# Substitutions in a minibinder against a halobacterial RICIN domain-containing protein

The target is a RICIN domain-containing protein from Halobacteria, possibly a single domain of it, and the binder is a helical miniprotein of 78 residues.

Target sequence: MSEGTYRLTNANSGKFLEVANADTSDGANVRQYADTGHPCQEWDVSANGDGTYTFTNANSGKFLEVAGAGTSDGDNVRQYADTGSPCQDWIVLDNGDGTVSLENANSGKVAEVYEASTADGANVVQWSSNGGAWQRWNLQQI

Starting binder sequence: ESEGVKELKRRLKRAMKEATLESFGAAGAQAVAVYQELNEKQRELALALLRAFKAYKKTGDPKEIVKALDALYKELEQ

The two are predicted to dock like this:
Amino acid sequence: MSEGTYRLTNANSGKFLEVANADTSDGANVRQYADTGHPCQEWDVSANGDGTYTFTNANSGKFLEVAGAGTSDGDNVRQYADTGSPCQDWIVLDNGDGTVSLENANSGKVAEVYEASTADGANVVQWSSNGGAWQRWNLQQI
Amino acid sequence: ESEGVKELKRRLKRAMKEATLESFGAAGAQAVAVYQELNEKQRELALALLRAFKAYKKTGDPKEIVKALDALYKELEQ
Repeated sequence: MSEGTYRLTNANSGKFLEVANADTSDGANVRQYADTGHPCQEWDVSANGDGTYTFTNANSGKFLEVAGAGTSDGDNVRQYADTGSPCQDWIVLDNGDGTVSLENANSGKVAEVYEASTADGANVVQWSSNGGAWQRWNLQQI
Repeated sequence: ESEGVKELKRRLKRAMKEATLESFGAAGAQAVAVYQELNEKQRELALALLRAFKAYKKTGDPKEIVKALDALYKELEQ
């Protein structure tokens, strides 16, 4: 994956991975939402040198992470300051169909839209990989 | 056994011998490159390797990453 700034759309809903309400605080929630054009829907992707990546929100400078370094299905995905934790590191898996899955390097679980929702504001969590479209993301480099 | 897994084995051995930041990173990158070809145990060990690499970057202590390299290598030889 090339480093740079990306917008990510859920393959099931077509909606954008964003930090809710353009919030800049630690712990602010990550969700899907319709295109607003706002930088909270843009992610700076940086390589860690070991095949994993960090995703930092272009609005806040904060890292996409699984809350509390959780390892369970349903654990929340949020933004947070750099903690150095592997829960802020992601494997970008090529699905072979033009989409990727984002696997958390701490838990081995993938980022998904909760319950395969297509709604604005639907939450993003980690879950065991099952091949569903709501666990797949289109990358658009800007 | 795929060429990607053969390359992973080579990179794991090289990293254990050379013990440099670059060799550790290359081993991790190859483990990720073939990640979907690995079985469940091998994937767990690959993730442990990635976590150990992150710890190495902070501390400079190669002890844990060398153990992680060896564990994955031995599992791939099974």

The site comprises a strand surface bearing target I91, L93 and E103, together with loops at N48 to T52, G84 to D89 and A105 to S107. The binder meets it with helices 2 and 3. All structures and changes in binding described here are computed, and none is measured. Each variant is built on, and compared with, the best design so far.

## L47A

Binder L47, in helix 3, rests against target A105. With alanine in its place, the binder is predicted to bind far more loosely than the starting design, and leucine stays. The variant cannot be placed reliably on the target, which suggests that a methyl group is too small to replace leucine's nonpolar contact.

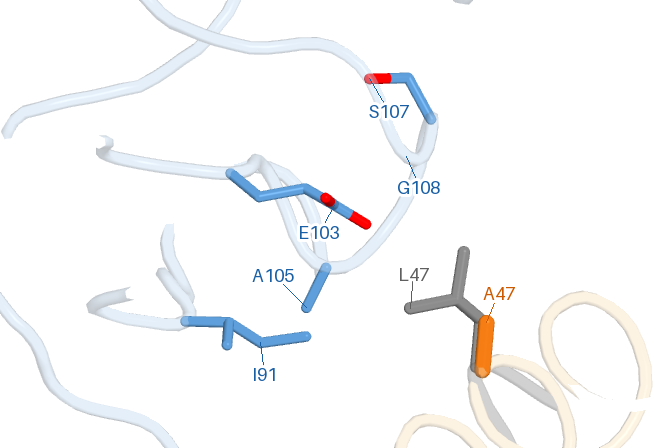
L47A laid onto the earlier design's pose, with the old side chain in gray, the new one in orange and target residues, including I91, E103 and A105, in blue. Here and below, any dashes link polar atoms that lie close in one sampled model; only those that persist from model to model count as bonds in the text.

## Y35N

Binder Y35, in helix 2, lies across target I91, L93 and E103 and hydrogen bonds to E103. Modeling suggests that, upon Y35N, the binder loses much of its affinity, so the substitution is dropped. Asparagine reaches only L93, and binder Q36 loses its own contact with that residue. A short amide probably cannot cover this largely hydrophobic surface as a ring does.

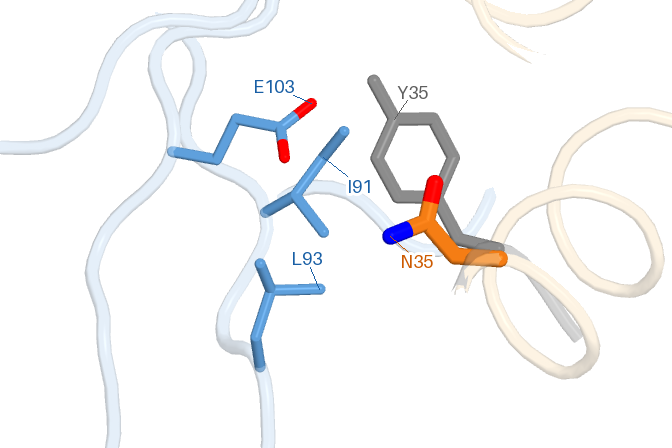
Y35N beside target I91, L93 and E103.

## N39S

Binder N39 sits in a loop and has no lasting contact with the target. Predicted affinity is about the same after N39S, which is not adopted. Serine makes no stable contact either, consistent with a position outside the interface.

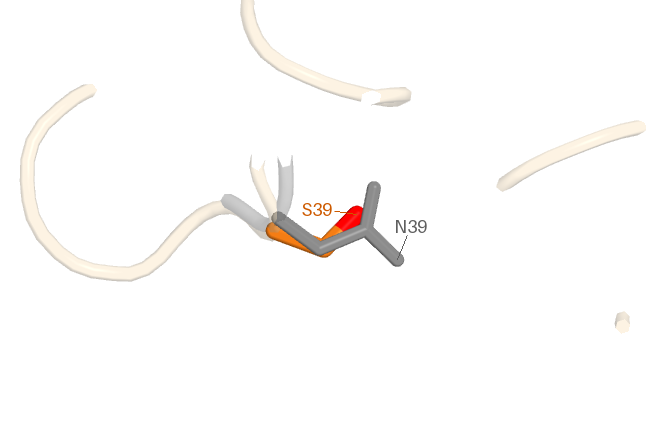
N39S, with no target residue near enough to be drawn.

## A29E

Binder A29, in helix 2, shares a backbone-to-backbone hydrogen bond with target D50. The A29E variant is predicted to bind more tightly and becomes the best design so far. Glutamate preserves that bond and also lies against target D50 and G51. The longer side chain may cover enough of the loop to offset the cost of bringing two acidic residues together.

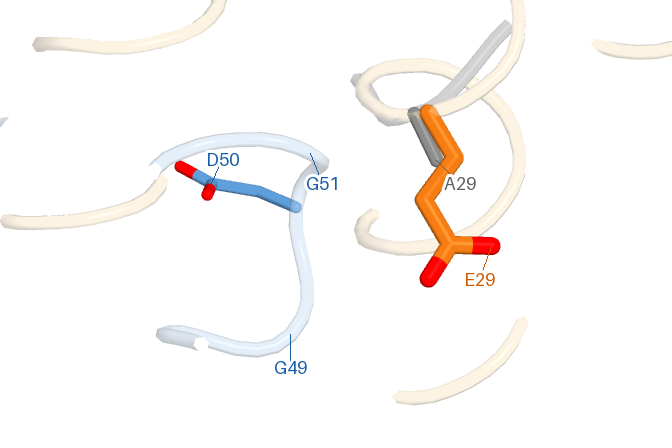
A29E beside target G49, D50 and G51.

## K54E

Binder K54, in helix 3, runs along target G84, S85 and P86 and forms a salt bridge with D89. Modeling indicates a large loss of affinity upon K54E, and lysine is kept. No dependable bound arrangement emerges. The likely cause is repulsion between the new carboxylate and target D89.

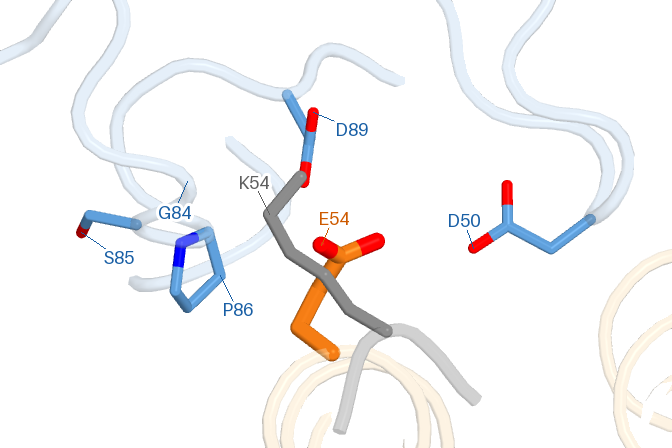
K54E with target D50, G84, S85, P86 and D89.

## F53Y

Binder F53, in helix 3, leans on target G49 and D50. With F53Y, predicted affinity improves over the best design so far, and the substitution joins A29E. Tyrosine touches the same residues, so the contacts do not explain the gain. Its hydroxyl may simply suit this polar loop better than a bare ring.

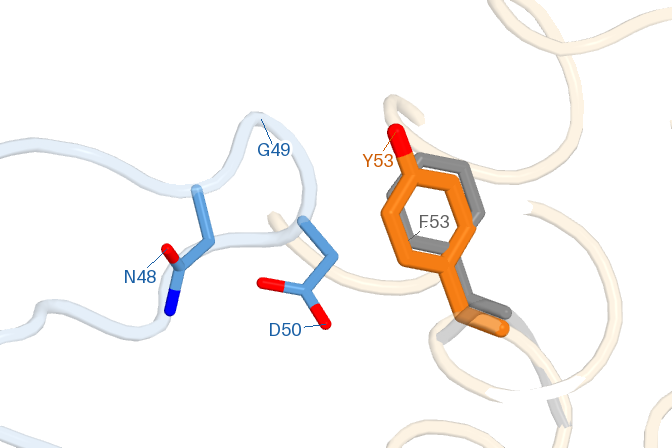
F53Y beside target N48, G49 and D50.

## L50Q+Y53L

In helix 3, binder L50 contacts target D50, T52 and I91, while Y53 covers target G49 and D50. The double variant is expected to bind more loosely and is set aside. Glutamine hydrogen bonds to the backbone of target D50 and still touches T52, but leaves I91, while the new leucine misses G49. Binder K57 gains a salt bridge to target D50, and binder K54 parts from target S85. Reduced packing may outweigh the polar gains, though neither substitution can be blamed alone.

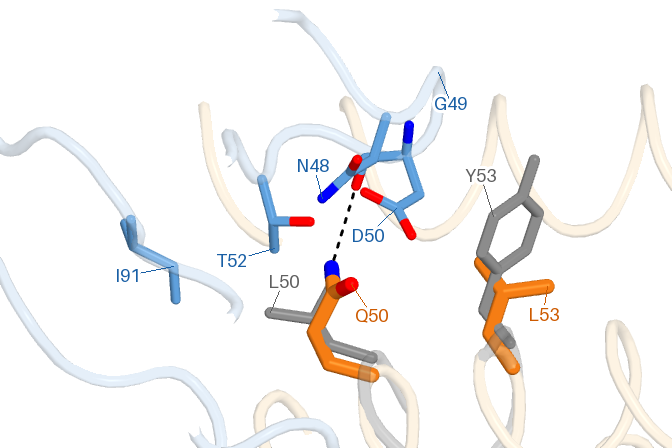
L50Q+Y53L with target N48, G49, D50, T52 and I91.

## G28D+E29Q

In helix 2, binder G28 only grazes target D50, whereas E29 bonds to its backbone and rests on target D50 and G51. Modeling suggests that G28D+E29Q costs a great deal of affinity, and neither substitution is kept. The binder's placement becomes too uncertain to assign contacts. An aspartate replacing glycine could crowd or repel target D50, but the loss of E29 may also matter.

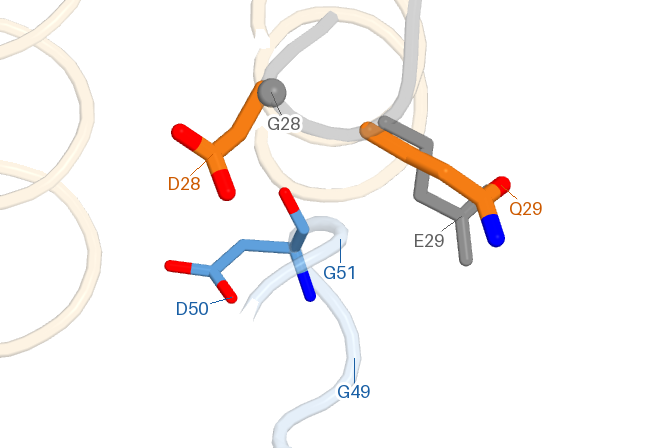
G28D+E29Q laid onto the earlier design's pose, beside target G49, D50 and G51.

## A46V+L50H

Binder A46, in helix 3, has no stable target contact, while L50, a turn away, touches target D50, T52 and I91. Computed affinity rises with A46V+L50H, and both substitutions are carried forward.

Histidine hydrogen bonds to target D50 and D89 and sits against T52, D89 and A105. Binder Y53 gains a hydrogen bond to the backbone of target N48, although binder R51 loses its bond to the target N106 backbone and binder K54 leaves target S85. A ring that both packs and links the aspartates plausibly explains the gain. Valine stays clear of the target, but an indirect contribution cannot be excluded.

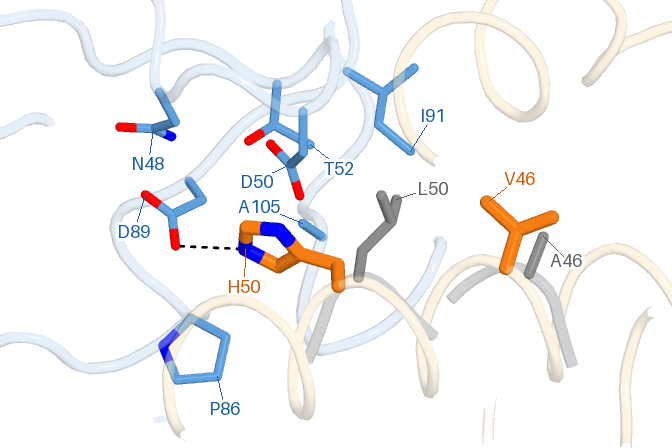
A46V+L50H with target residues including D50, T52, D89 and A105.

## Y35F+L47M

Binder Y35 covers target I91, L93 and E103, hydrogen bonding to the last, and binder L47 meets target A105. The variant is predicted to bind more loosely than the best design so far and is discarded. Phenylalanine preserves the packing but lacks the hydroxyl for the E103 bond, while methionine touches target A105 and G108. The missing bond, methionine's greater flexibility or both could be responsible.

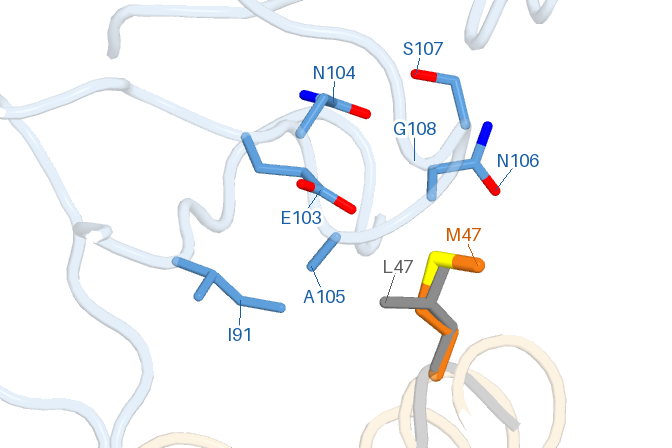
L47M with target residues including E103, A105 and G108.

## Y53N

Binder Y53 now lies on target G49 and D50 and bonds to the N48 backbone. In the model, the binder loses affinity upon Y53N, so tyrosine remains. Asparagine trades those contacts for a hydrogen bond to target D50. Elsewhere, binder E29 reaches target G49 and binder R51 regains its bond to target N106. These additions apparently cannot replace a broad ring lying over the loop.

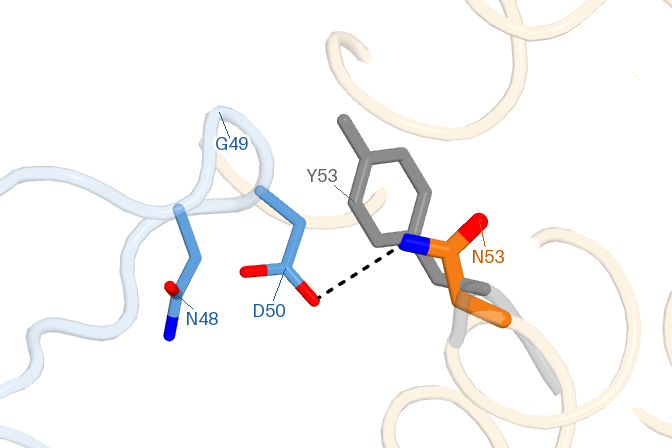
Y53N beside target N48, G49 and D50.

## Y35F+Y53K

This variant replaces binder Y35, on target I91, L93 and E103, and binder Y53, on target N48 to D50. Predicted affinity is greatly diminished, and both tyrosines are retained. Phenylalanine lacks the E103 hydrogen bond and here also loses L93. Lysine forms a salt bridge with target D50 but gives up N48 and G49. Binder K54 also packs less against target D89, and binder K57 loses its bond to the target N48 backbone. The larger drop than with Y35F+L47M hints that a charge pair is a poor replacement for the ring at 53, although Y53K is not isolated.

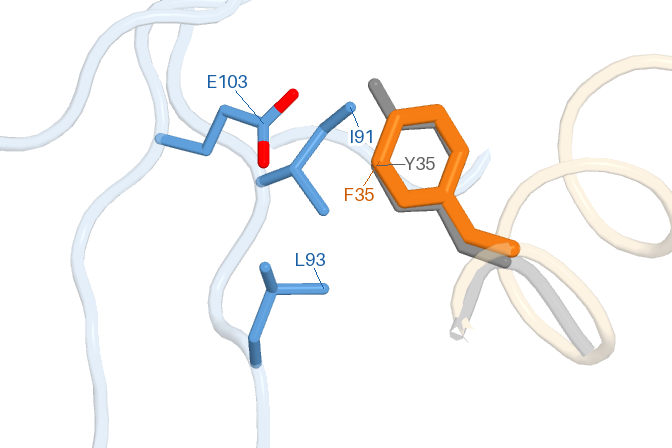
Y35F beside target I91, L93 and E103.

## L47V

Binder L47, against target A105, is exchanged for the shorter, β-branched valine. Binding is expected to be far looser, and the variant is rejected. Valine touches target N106 instead of A105. Together with L47A, this suggests that the position needs leucine's reach as well as nonpolar character. Valine's lower helix propensity may add to the cost.

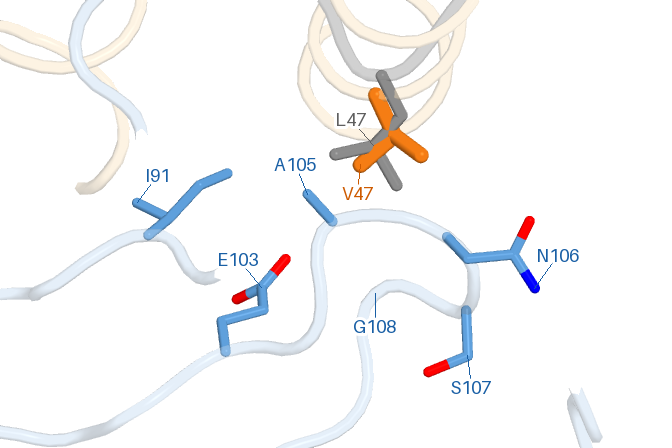
L47V with target residues including I91, A105 and N106.

## R51G

Binder R51, in helix 3, rests on target P86. Modeling suggests that the binder roughly retains its affinity upon R51G, and the best design so far is unchanged. Glycine scarcely reaches P86, while binder K54 recovers contact with target S85. The arginine side chain therefore seems to contribute little.

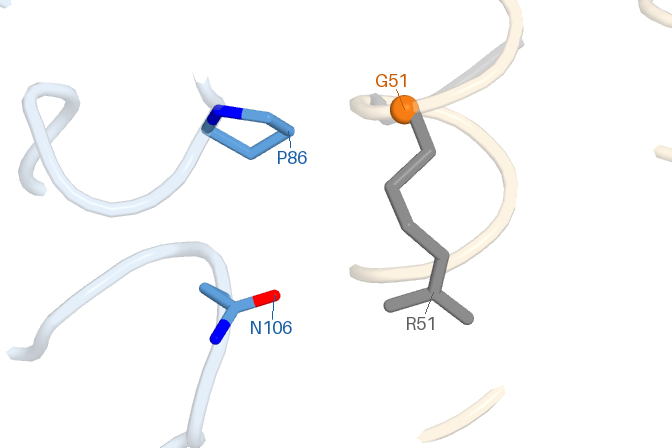
R51G near target P86 and N106.

## K54V

Binder K54 contacts target G84 and P86 and forms its salt bridge with D89. Computed affinity holds about level with K54V, which is not carried forward. Valine touches only P86. Binder K58 now meets target G84 and bonds to its backbone, while binder Y53 slips off target G49. The salt bridge thus appears dispensable in this design, perhaps with compensation from K58, which supports repulsion as the explanation for K54E.

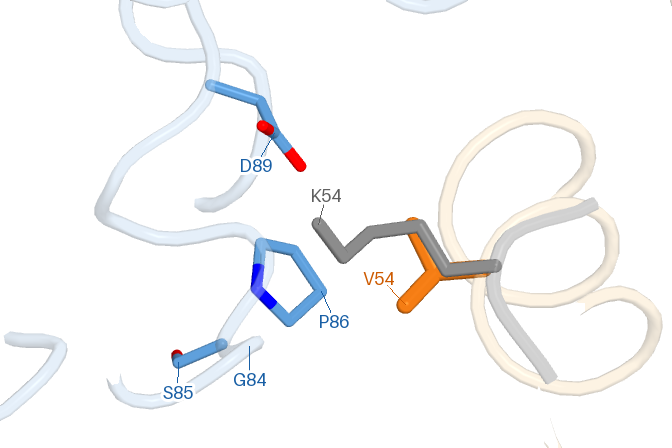
K54V beside target G84, S85, P86 and D89.

## Y53W

Binder Y53, which covers target G49 and D50 and bonds to the N48 backbone, is enlarged to tryptophan. Predicted binding is on par with the best design so far, and tyrosine stays. Tryptophan keeps the packing without the hydrogen bond, and binder E29 gains contact with target G51. An aromatic face with some polarity seems to matter more than that particular bond.

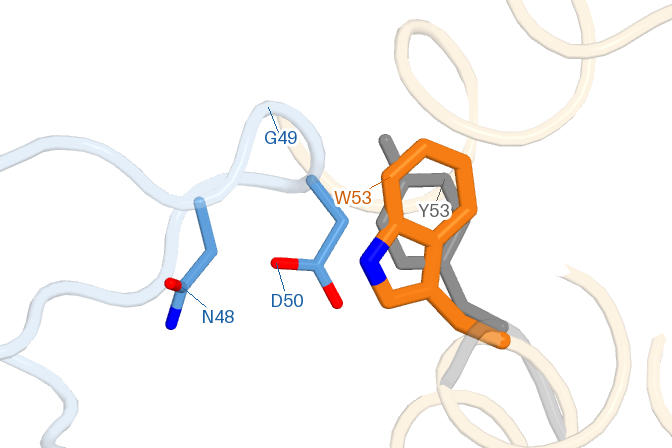
Y53W beside target N48, G49 and D50.

## A29E+A46V+L50H+F53Y and the preferences of the target

The best design overall carries A29E+A46V+L50H+F53Y. It is predicted to bind far more tightly than the starting design, and its interface is modeled with confidence.

Final binder sequence: ESEGVKELKRRLKRAMKEATLESFGAAGEQAVAVYQELNEKQRELVLALHRAYKAYKKTGDPKEIVKALDALYKELEQ

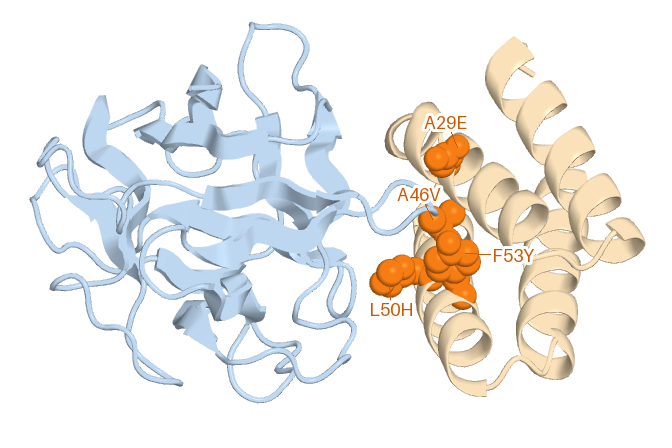
The whole final complex, with the target in pale blue, the binder in pale orange and the side chains that differ from the start as orange spheres.

The predictions favor an interface carried by binder positions 35, 47, 50 and 53, with support from 29. Tyrosine at 35 covers target I91 and L93 and bonds to E103, beside binder V32 and Q36, which are not varied. Leucine at 47 supplies the nonpolar reach to target A105. Histidine at 50 links target D50 and D89, although its benefit is seen only together with A46V. Position 53 does best with tyrosine or tryptophan over target G49 and D50, and glutamate at 29 adds contact with the same loop.

The predictions tolerate serine at binder position 39, glycine at 51 and valine at 54, each taken singly. They disfavor short side chains at 35 and 47, loss of the ring at 53, the G28D+E29Q pair, and a negative charge at 54 facing target D89.